# Remodelling a three-helix binder on a nuclear transport factor 2 family protein

The surface covered by the binder is a largely greasy patch on a nuclear transport factor 2 family protein from Cytophagales, built from strands and the loops between them and fringed by charged residues. The binder is a 77-residue minibinder that meets it with three helices and the loop after the third. The target sequence shown may be one domain of a longer protein.

Target sequence: MKTNILTLAMSLLLATACQAQSNKEEKLVKQVIMNFSSFGDQQDADGLDKLLDANFRIVMNQLFGSKEVSVMDKTTYLEKIRTKEFGGDKREVKIQNLQIDGKTALARVTLKGTKMTMVSMLQLIKNHAGHWQLVSDLPTIL

Starting design: MSREDEVLVRAARVYREHAQGRASQEAVREIAEELEEVLGPQAHRAILLFFDLLMRPDSPQMSDEELARRVREKLAQ

Predicted starting complex, target first:
Amino acid sequence: MKTNILTLAMSLLLATACQAQSNKEEKLVKQVIMNFSSFGDQQDADGLDKLLDANFRIVMNQLFGSKEVSVMDKTTYLEKIRTKEFGGDKREVKIQNLQIDGKTALARVTLKGTKMTMVSMLQLIKNHAGHWQLVSDLPTIL
Amino acid sequence: MSREDEVLVRAARVYREHAQGRASQEAVREIAEELEEVLGPQAHRAILLFFDLLMRPDSPQMSDEELARRVREKLAQ
């Protein structure tokens, strides 16, 4: 009897700690997604640089009816932000799905701007230093 | 106005509407096909240039003719 009660109490403590850690990770990933949008709008290339993995890329499949897949790497994206070719909008962000599995995360995000509305499938990684960063953006225009 | 210019101006309009969720997928597919017909190998580059120009903060102040003119100018470079 006593062993079973102690085991149940220990299991409940472990489950509560796991849920608290999961909630913390979800909040951190959501904050990275929100900052990705806001730094893009504010044209803050230095802020974006810290959020993006070195291998970050935007992959656009059949953009504007093209037959091709187009890839914009991190350097090109940051240059367009730094030169004011991109950004300067105020997008409304809706995170619709978020799944975290260990050190990887997937999100479906609607970015509603005044010039363009995109639905992005975002991929994030938790790097070896323990920070969440974006590694991939697969946008589509609806 | 040449046929290329006419298609480019119509593409500017369709892509602007598409970016704002006001163009059908059929209209987008059709204009991309027309761009391929009039521009051949340059069509994909033209599409990317339309996207880049529409992402600019000042794109709402550009007419469809101005967008098309800038695409043609950049294709010539």

The centre of the patch is target Phe64, which Tyr15 and His18 (helix 1), Val28 (helix 2) and Ile47, Phe50, Phe51 and Leu54 (helix 3) of the binder all touch. Phe51 also reaches target Met60, Leu63, Met116 and Met118, while Met55 meets Phe86 and Met116. At the rim, binder Glu36 and Asp52 form salt bridges with target Lys67 and Lys80. Structures and outcomes alike are computed, not measured: each effect on binding is inferred from how a structure prediction model rates the interface.

Each design is compared with the baseline, the best design so far.

## 1. Tyr15 to Trp, Ala19 to Ile, Leu48 to Phe, Ser59 to Val

The variant assessed here carries Tyr15 to Trp, Ala19 to Ile, Leu48 to Phe and Ser59 to Val, and its predicted binding is far weaker than the baseline's. The starting design remains the baseline. Trp15 keeps Tyr15's contacts with target Phe64, including the hydrogen bond to its backbone. Ile19 gains Phe64 but loses a backbone pairing with Thr117, and Phe48 gains Met60. Phe51 loses Met116 and Met118. These changes do not clearly explain so large a drop, and the four mutations cannot be separated.

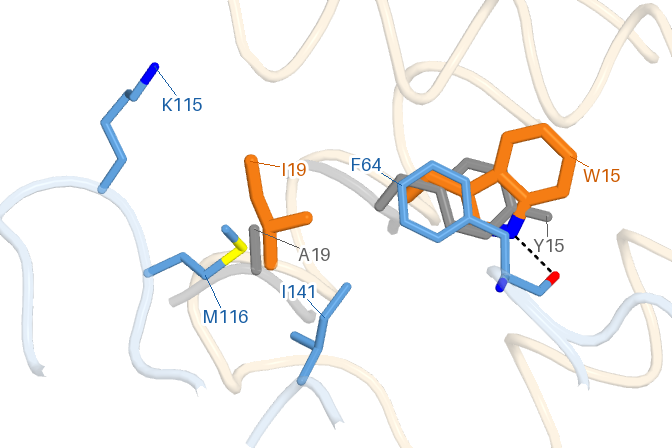
Ala19 to Ile and Tyr15 to Trp beside target Phe64, Lys115, Met116 and Ile141, with the old side chains gray, the new ones orange and the target's residues blue. Dashes in these pictures mark polar contacts in a single prediction; the description keeps to bonds found in a majority of the models.

## 2. Ala19 to Val

Ala19 to Val is predicted to render the binder more potent than the baseline, and it is carried forward. On helix 1, Ala19 touches target Met116 and pairs backbone to backbone with Thr117. Val19 gives up that pairing but reaches Phe64 as well as Met116. The backbone of binder Arg56 gains a hydrogen bond to Lys115, while Phe51 loses Met116 and Met118. The likely benefit is the extra apolar surface against Phe64.

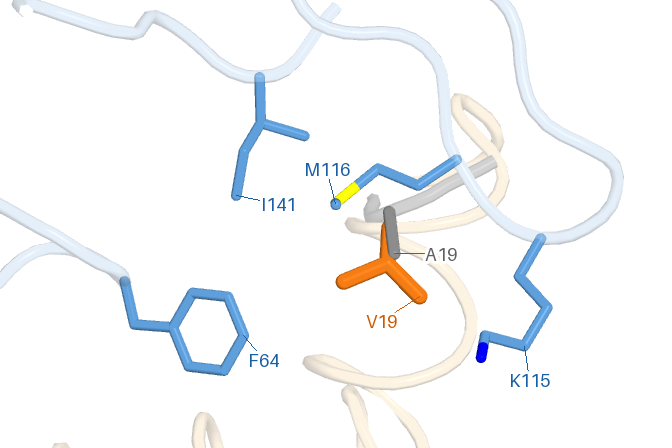
Ala19 to Val, with target Phe64, Lys115, Met116 and Ile141.

## 3. Asp52 to Phe, Pro60 to Trp

Together, Asp52 to Phe and Pro60 to Trp are predicted to be binding-neutral, and the baseline stands. Asp52, on helix 3, holds a salt bridge with target Lys80; Phe52 replaces it with contacts to Lys80 and Phe86. Trp60 stays against Lys115, as Pro60 does. Hydrogen bonds from His44 to Glu68 and from the backbone of Met55 to Lys115 disappear. Aromatic contact with Phe86 may offset the lost charge pairing, though the pair of mutations hides their separate effects.

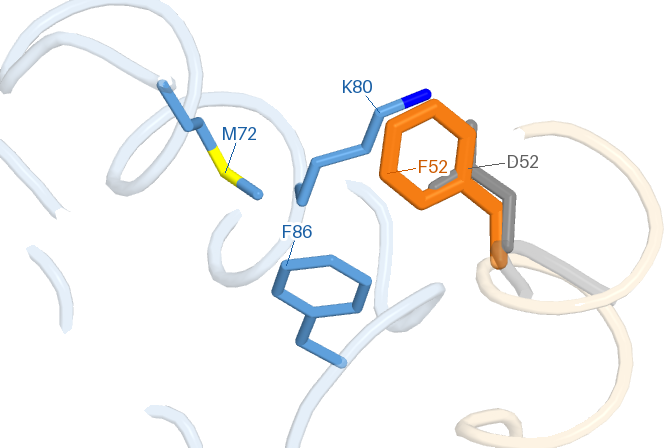
Asp52 to Phe, with target Met72, Lys80 and Phe86.

## 4. Tyr15 to Ile, Phe51 to Ser

Tyr15 to Ile and Phe51 to Ser, set against the baseline: predicted far worse, and neither is kept. In the baseline, Tyr15 lies against target Phe64 and bonds to its backbone, while Phe51 covers Met60, Leu63 and Phe64. The model finds no reliable placement for the variant, so its contacts cannot be read. Serine is small and polar, probably a poor substitute for a phenylalanine among apolar residues, but the share of each mutation is unknown.

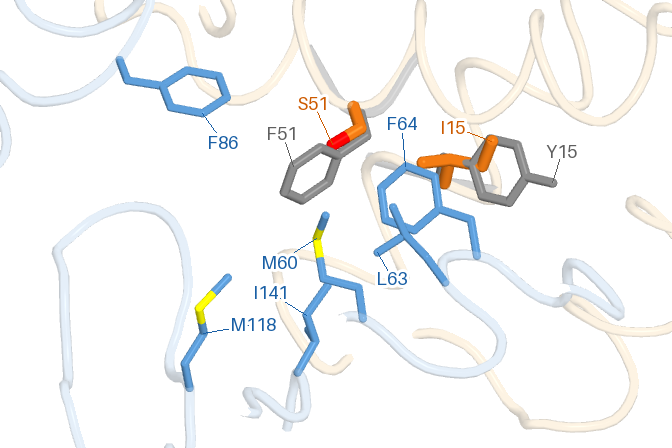
Phe51 to Ser and Tyr15 to Ile, the variant laid onto the earlier design's pose, with target Met60, Leu63, Phe64, Phe86, Met118 and Ile141.

## 5. Met55 to Arg

The affinity of the Met55 to Arg variant, set against the baseline, is predicted to come out far behind, so Met55 stays. Near the end of helix 3, Met55 touches target Phe86 and Met116, and its backbone bonds to Lys115. No dependable pose emerges for Arg55. A positive charge probably suits this apolar contact poorly, with Lys115 close by.

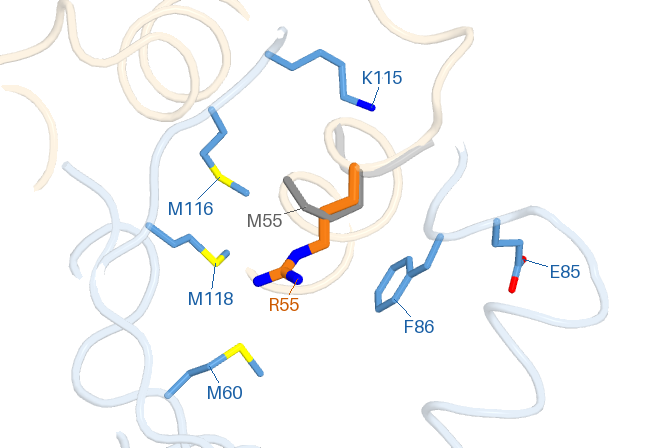
Met55 to Arg, the variant laid onto the earlier design's pose, with target Met60, Glu85, Phe86, Lys115, Met116 and Met118.

## 6. Phe50 to Leu

With Phe50 to Leu as its only mutation, this variant is predicted to bind far more weakly than the baseline, which is unchanged. Phe50, on helix 3, lies against target Phe64. Leu50 is still apolar, but the model cannot place the variant with confidence. The loss may reflect the missing aromatic ring and the smaller side chain.

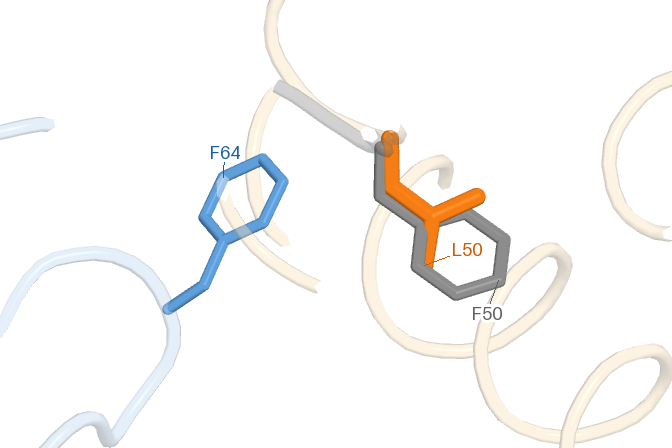
Phe50 to Leu, the variant laid onto the earlier design's pose, with target Phe64.

## 7. Ala32 to Leu, Asp52 to Leu

Ala32 to Leu with Asp52 to Leu is predicted to render the binder far less potent than the baseline, and both are dropped. Ala32, on helix 2, sits against target Gly65, and Asp52 pairs with Lys80. The variant has no trustworthy pose. Leu52 cannot form the salt bridge, but neither can Phe52 in design 3, which is predicted to match its baseline. The larger Leu32 may crowd Gly65, although this design does not isolate it.

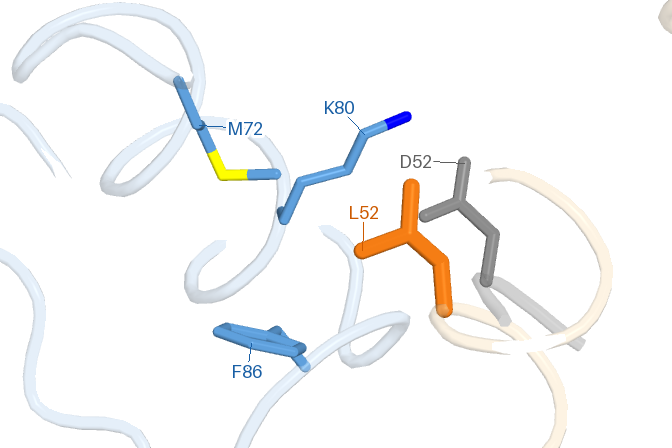
Asp52 to Leu, with target Met72, Lys80 and Phe86.

## 8. Ile47 to Met, Pro57 to Lys

Ile47 to Met plus Pro57 to Lys is a predicted gain for binding, and both mutations join the baseline. Ile47, on helix 3, touches target Phe64 and Ser66; Met47 keeps both and adds Gly65. In the following loop, Lys57 only grazes Gly87, Gly88 and Lys115. Phe51 gains Met118 and Ile141, while the backbones of Met55 and Arg56 lose their bonds to Lys115. The wider apolar contact may help, but the two mutations are not separated.

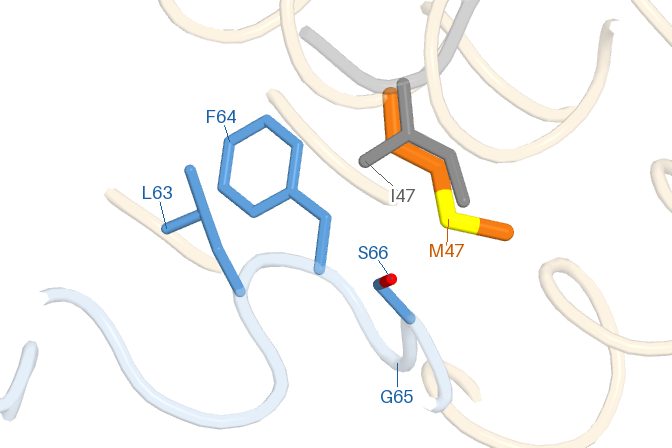
Ile47 to Met, with target Leu63, Phe64, Gly65 and Ser66.

## 9. Val28 to His

Val28 to His against the baseline: predicted far worse, so valine remains. Val28 faces target Phe64 from helix 2. His28 leaves the model without a pose to rely on. A larger, more polar side chain is probably ill suited to this apolar contact.

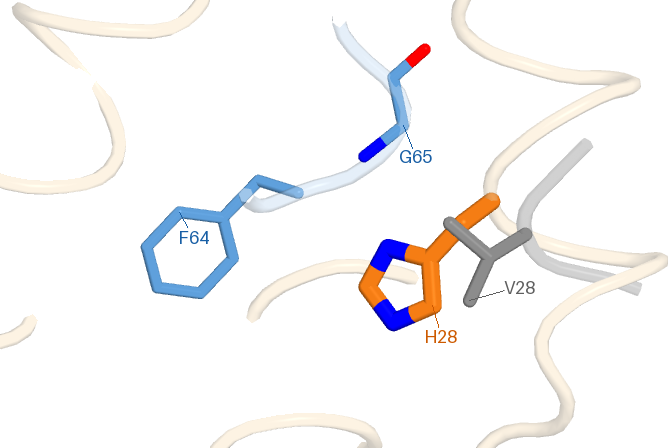
Val28 to His, with target Phe64 and Gly65.

## 10. Gln20 to Lys, Ala32 to Lys, Leu48 to Phe, Phe51 to Leu

The affinity of the variant with Gln20 to Lys, Ala32 to Lys, Leu48 to Phe and Phe51 to Leu is predicted to fall far behind the baseline's, and none is retained. Before the change, Phe51 spans target Met60, Leu63, Phe64, Met118 and Ile141; Ala32 meets Gly65; Gln20 and Leu48 have only marginal contacts. The variant's pose is unreliable. Lys20 would put a positive charge near Lys115, a possible cost, but four simultaneous mutations leave the cause open.

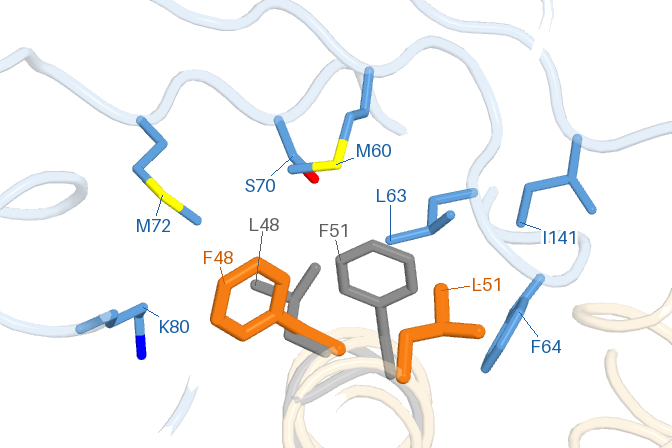
Phe51 to Leu and Leu48 to Phe, the variant laid onto the earlier design's pose, with target Met60, Leu63, Phe64, Ser70, Met72, Lys80 and Ile141.

## 11. Tyr15 to Gly

The binding assessed here is that of the Tyr15 to Gly variant, and it is predicted to be far weaker than the baseline's. Tyrosine stays. Gly15 keeps only a marginal contact with target Phe64 and loses the hydrogen bond to its backbone. Nearby, Val19 loses Phe64, Met47 loses Gly65 and Phe51 loses Met60. With no side chain, glycine probably leaves Phe64 poorly covered.

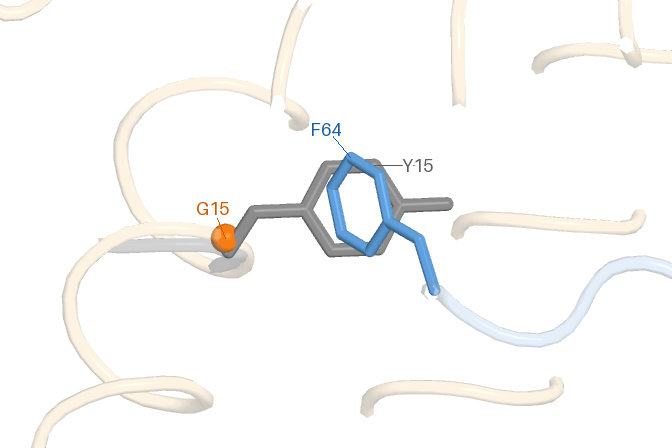
Tyr15 to Gly, with target Phe64.

## 12. Asp52 to Trp

Asp52 to Trp is predicted to render the binder less potent than the baseline, which carries on unchanged. Asp52 pairs with target Lys80 and touches Phe86, though it also lies near the like-charged Glu85. Trp52 keeps Phe86 and gains Met72, but the salt bridge goes. That loss may contribute; it cannot be the whole account, since the Phe52 design loses the same bridge without a predicted penalty.

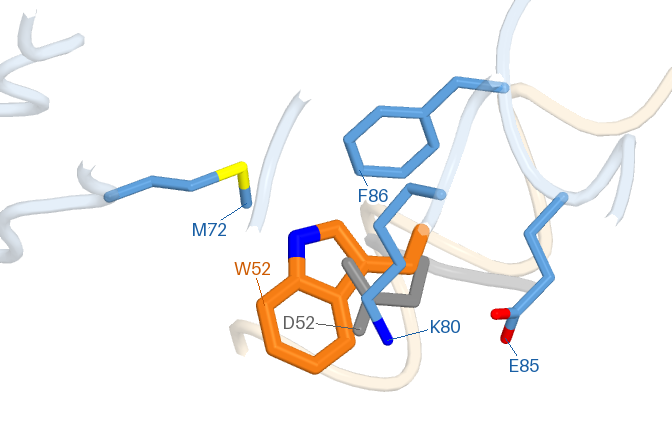
Asp52 to Trp, with target Met72, Lys80, Glu85 and Phe86.

## 13. Val28 to Ala, Glu36 to Gly, His44 to Arg, Leu54 to Phe

The combination of Val28 to Ala, Glu36 to Gly, His44 to Arg and Leu54 to Phe is predicted to be binding-neutral, and it is not carried forward. Ala28 and Phe54 both still touch target Phe64. Gly36 loses the salt bridge with Lys67, whereas Arg44 gains one with Glu68 and keeps a hydrogen bond to Ser70. One charge pairing may compensate for the other, but the set does not isolate either.

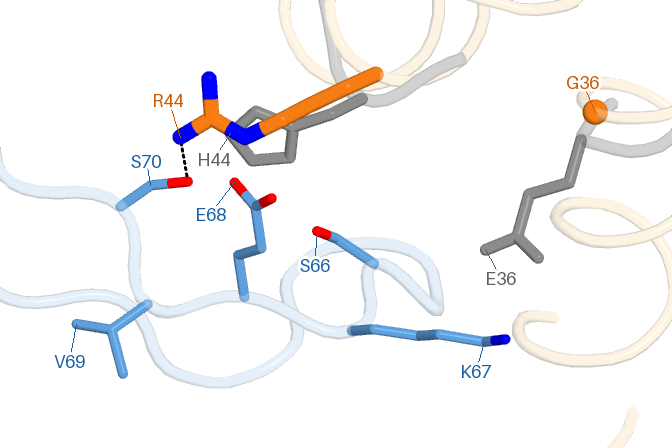
His44 to Arg and Glu36 to Gly, with target Ser66, Lys67, Glu68, Val69 and Ser70.

## 14. His18 to Gln, Glu36 to Tyr, Leu48 to Glu, Pro60 to Asp

His18 to Gln, Glu36 to Tyr, Leu48 to Glu and Pro60 to Asp against the baseline: predicted better, and all four are carried forward. Tyr36 trades the salt bridge with target Lys67 for hydrogen bonds to Ser66 and the backbone of Lys67, still touching Lys67. Glu48 bonds to Ser70, which Leu48 only grazes. Gln18 keeps Phe64 but loses Ile141, and Asp60 has only slight contact with Lys115. Ser59 and the backbone of Arg56 now bond to Lys115. The added polar contacts at the rim may help, with credit undivided.

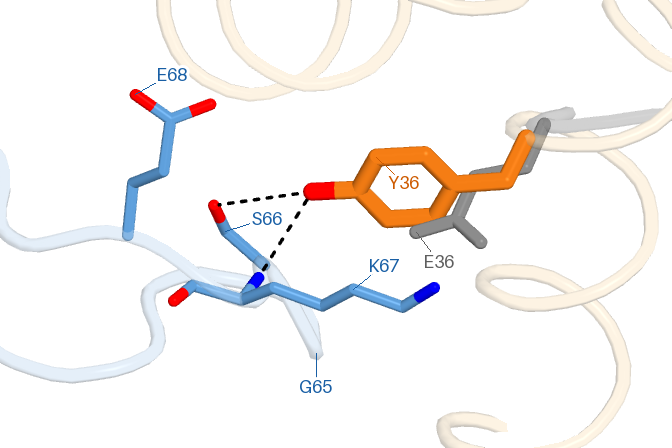
Glu36 to Tyr, with target Gly65, Ser66, Lys67 and Glu68.

## 15. Tyr15 to Asp

The affinity of the Tyr15 to Asp variant, set against the baseline, is predicted to come out about even, and Tyr15 is retained. Asp15 loses the hydrogen bond to the backbone of target Phe64 but still touches its side of the patch, and Phe51 gains Phe86. The remaining contact with Phe64 may be what separates this variant from the glycine one.

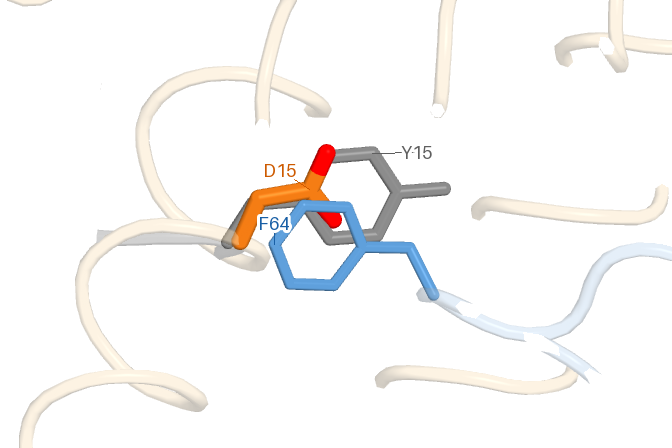
Tyr15 to Asp, with target Phe64.

## 16. Met55 to Arg

Met55 to Arg is assessed again, now on the updated baseline, and the predicted binding is far weaker. Methionine stays against target Phe86 and Met116. As before, the arginine variant has no secure pose, and the same inference applies: a charged side chain probably fits poorly between these apolar neighbours.

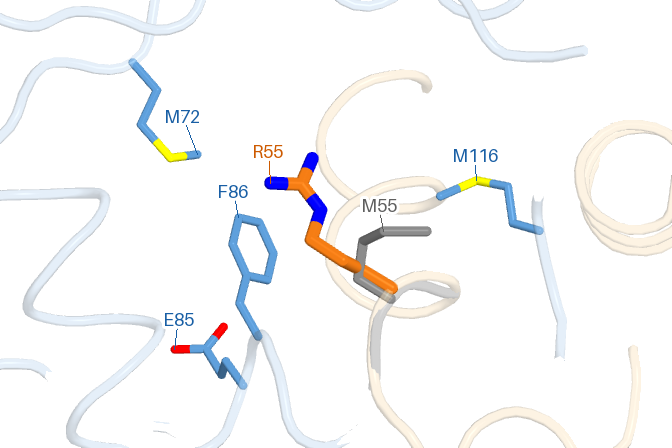
Met55 to Arg, the variant laid onto the earlier design's pose, with target Met72, Glu85, Phe86 and Met116.

## 17. Tyr15 to Glu, Gln20 to Thr, Tyr36 to Leu, Asp52 to Leu

Tyr15 to Glu, Gln20 to Thr, Tyr36 to Leu and Asp52 to Leu are together predicted to render the binder far less potent than the baseline, and all are dropped. The baseline's Tyr36 bonds to target Ser66 and the backbone of Lys67, and Asp52 pairs with Lys80. Leucine can do neither through its side chain, which may contribute. The pose is too uncertain to show more, and no single mutation can be blamed.

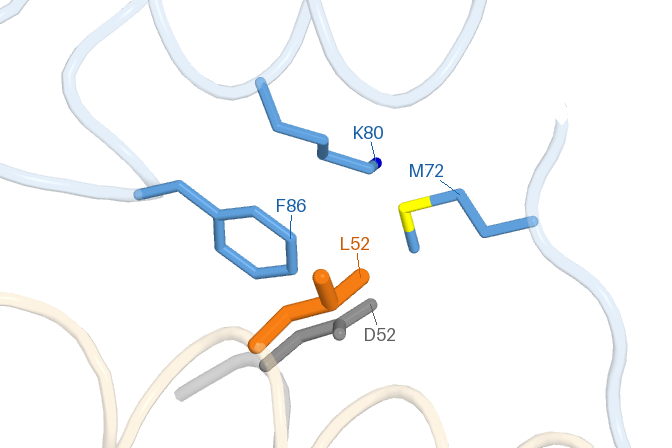
Asp52 to Leu, with target Met72, Lys80 and Phe86.

## 18. Met47 to Ile, Asp60 to Pro

Met47 to Ile with Asp60 to Pro is a large predicted loss for binding, so Met47 and Asp60 remain. Both mutations restore residues of the starting design. Ile47 gains target Leu63 but loses Gly65, and Pro60 has no lasting contact. Elsewhere, Phe50 loses Phe64, Lys57 loses Gly88 and Ser59 loses its hydrogen bond to Lys115. The weakened contact with Phe64 may matter most, though the two mutations are not separated.

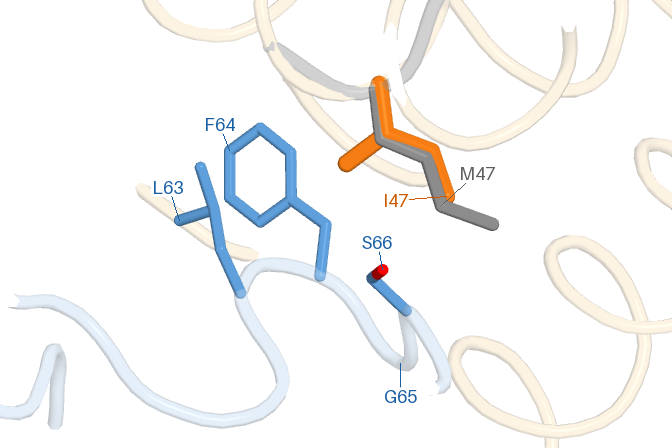
Met47 to Ile, with target Leu63, Phe64, Gly65 and Ser66.

## 19. Tyr36 to Trp, Met47 to Phe, Met55 to Leu, Lys57 to Arg

Tyr36 to Trp, Met47 to Phe, Met55 to Leu and Lys57 to Arg against the baseline: predicted far worse, and none is adopted. The baseline's Tyr36 bonds to target Ser66 and Lys67, Met47 spans Phe64, Gly65 and Ser66, Met55 meets Phe86 and Met116, and Lys57 touches Gly88. The variant has no firm pose, so the contacts do not show which replacement is at fault.

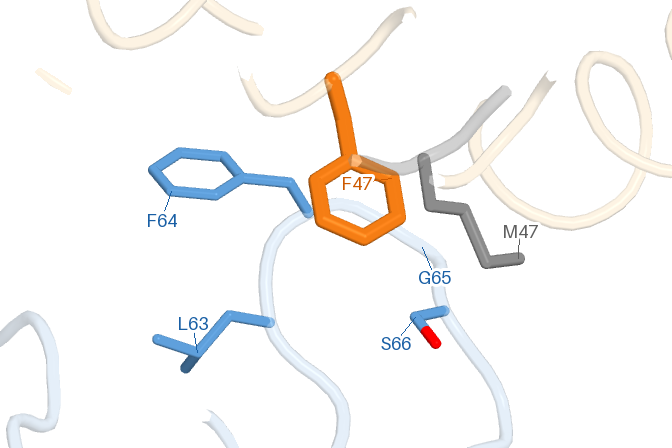
Met47 to Phe, with target Leu63, Phe64, Gly65 and Ser66.

## The best design and what the target wants

The overall best is design 14, which combines Ala19 to Val, Ile47 to Met, Pro57 to Lys, His18 to Gln, Glu36 to Tyr, Leu48 to Glu and Pro60 to Asp. It is predicted to bind far better than the starting design, through an interface modelled with confidence.

Final design: MSREDEVLVRAARVYREQVQGRASQEAVREIAEELYEVLGPQAHRAMELFFDLLMRKDSDQMSDEELARRVREKLAQ

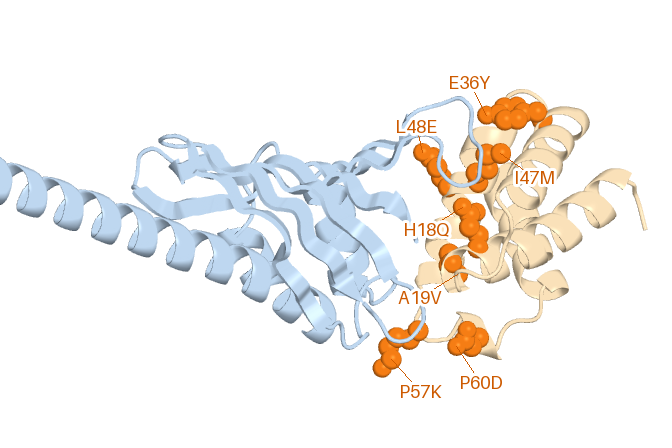
The whole final complex, with the target pale blue, the binder pale orange and the side chains that differ from the start as orange spheres.

The predictions favor a binder that surrounds target Phe64 with apolar side chains. Phe50 has the clearest support, since leucine alone is predicted to be far worse. Phe51 has the broadest apolar reach, but its replacements are only tested in combinations. Val19 is favored over alanine, and Met55 over arginine on two baselines. Position 28 should avoid histidine, while alanine is tolerated within a neutral set. Position 15 needs some side chain over Phe64: aspartate is predicted to match tyrosine, and glycine to fall far short.

At the rim, the best design offers Tyr36 to target Ser66 and Lys67, Glu48 to Ser70 and Asp52 to Lys80. Tyr36 and Glu48 arrive with other mutations, so their own worth is unproven. At position 52, tryptophan alone is disfavored, while phenylalanine is neutral alongside a second mutation. Met47 appears in the best design, and both replacements tried there fall in losing combinations. Ala32, against Gly65, is best left small as a precaution, since both larger replacements also appear only in losing combinations. Above all, the predictions advise against placing a positive charge at position 55 or trimming the aromatic contact at position 50.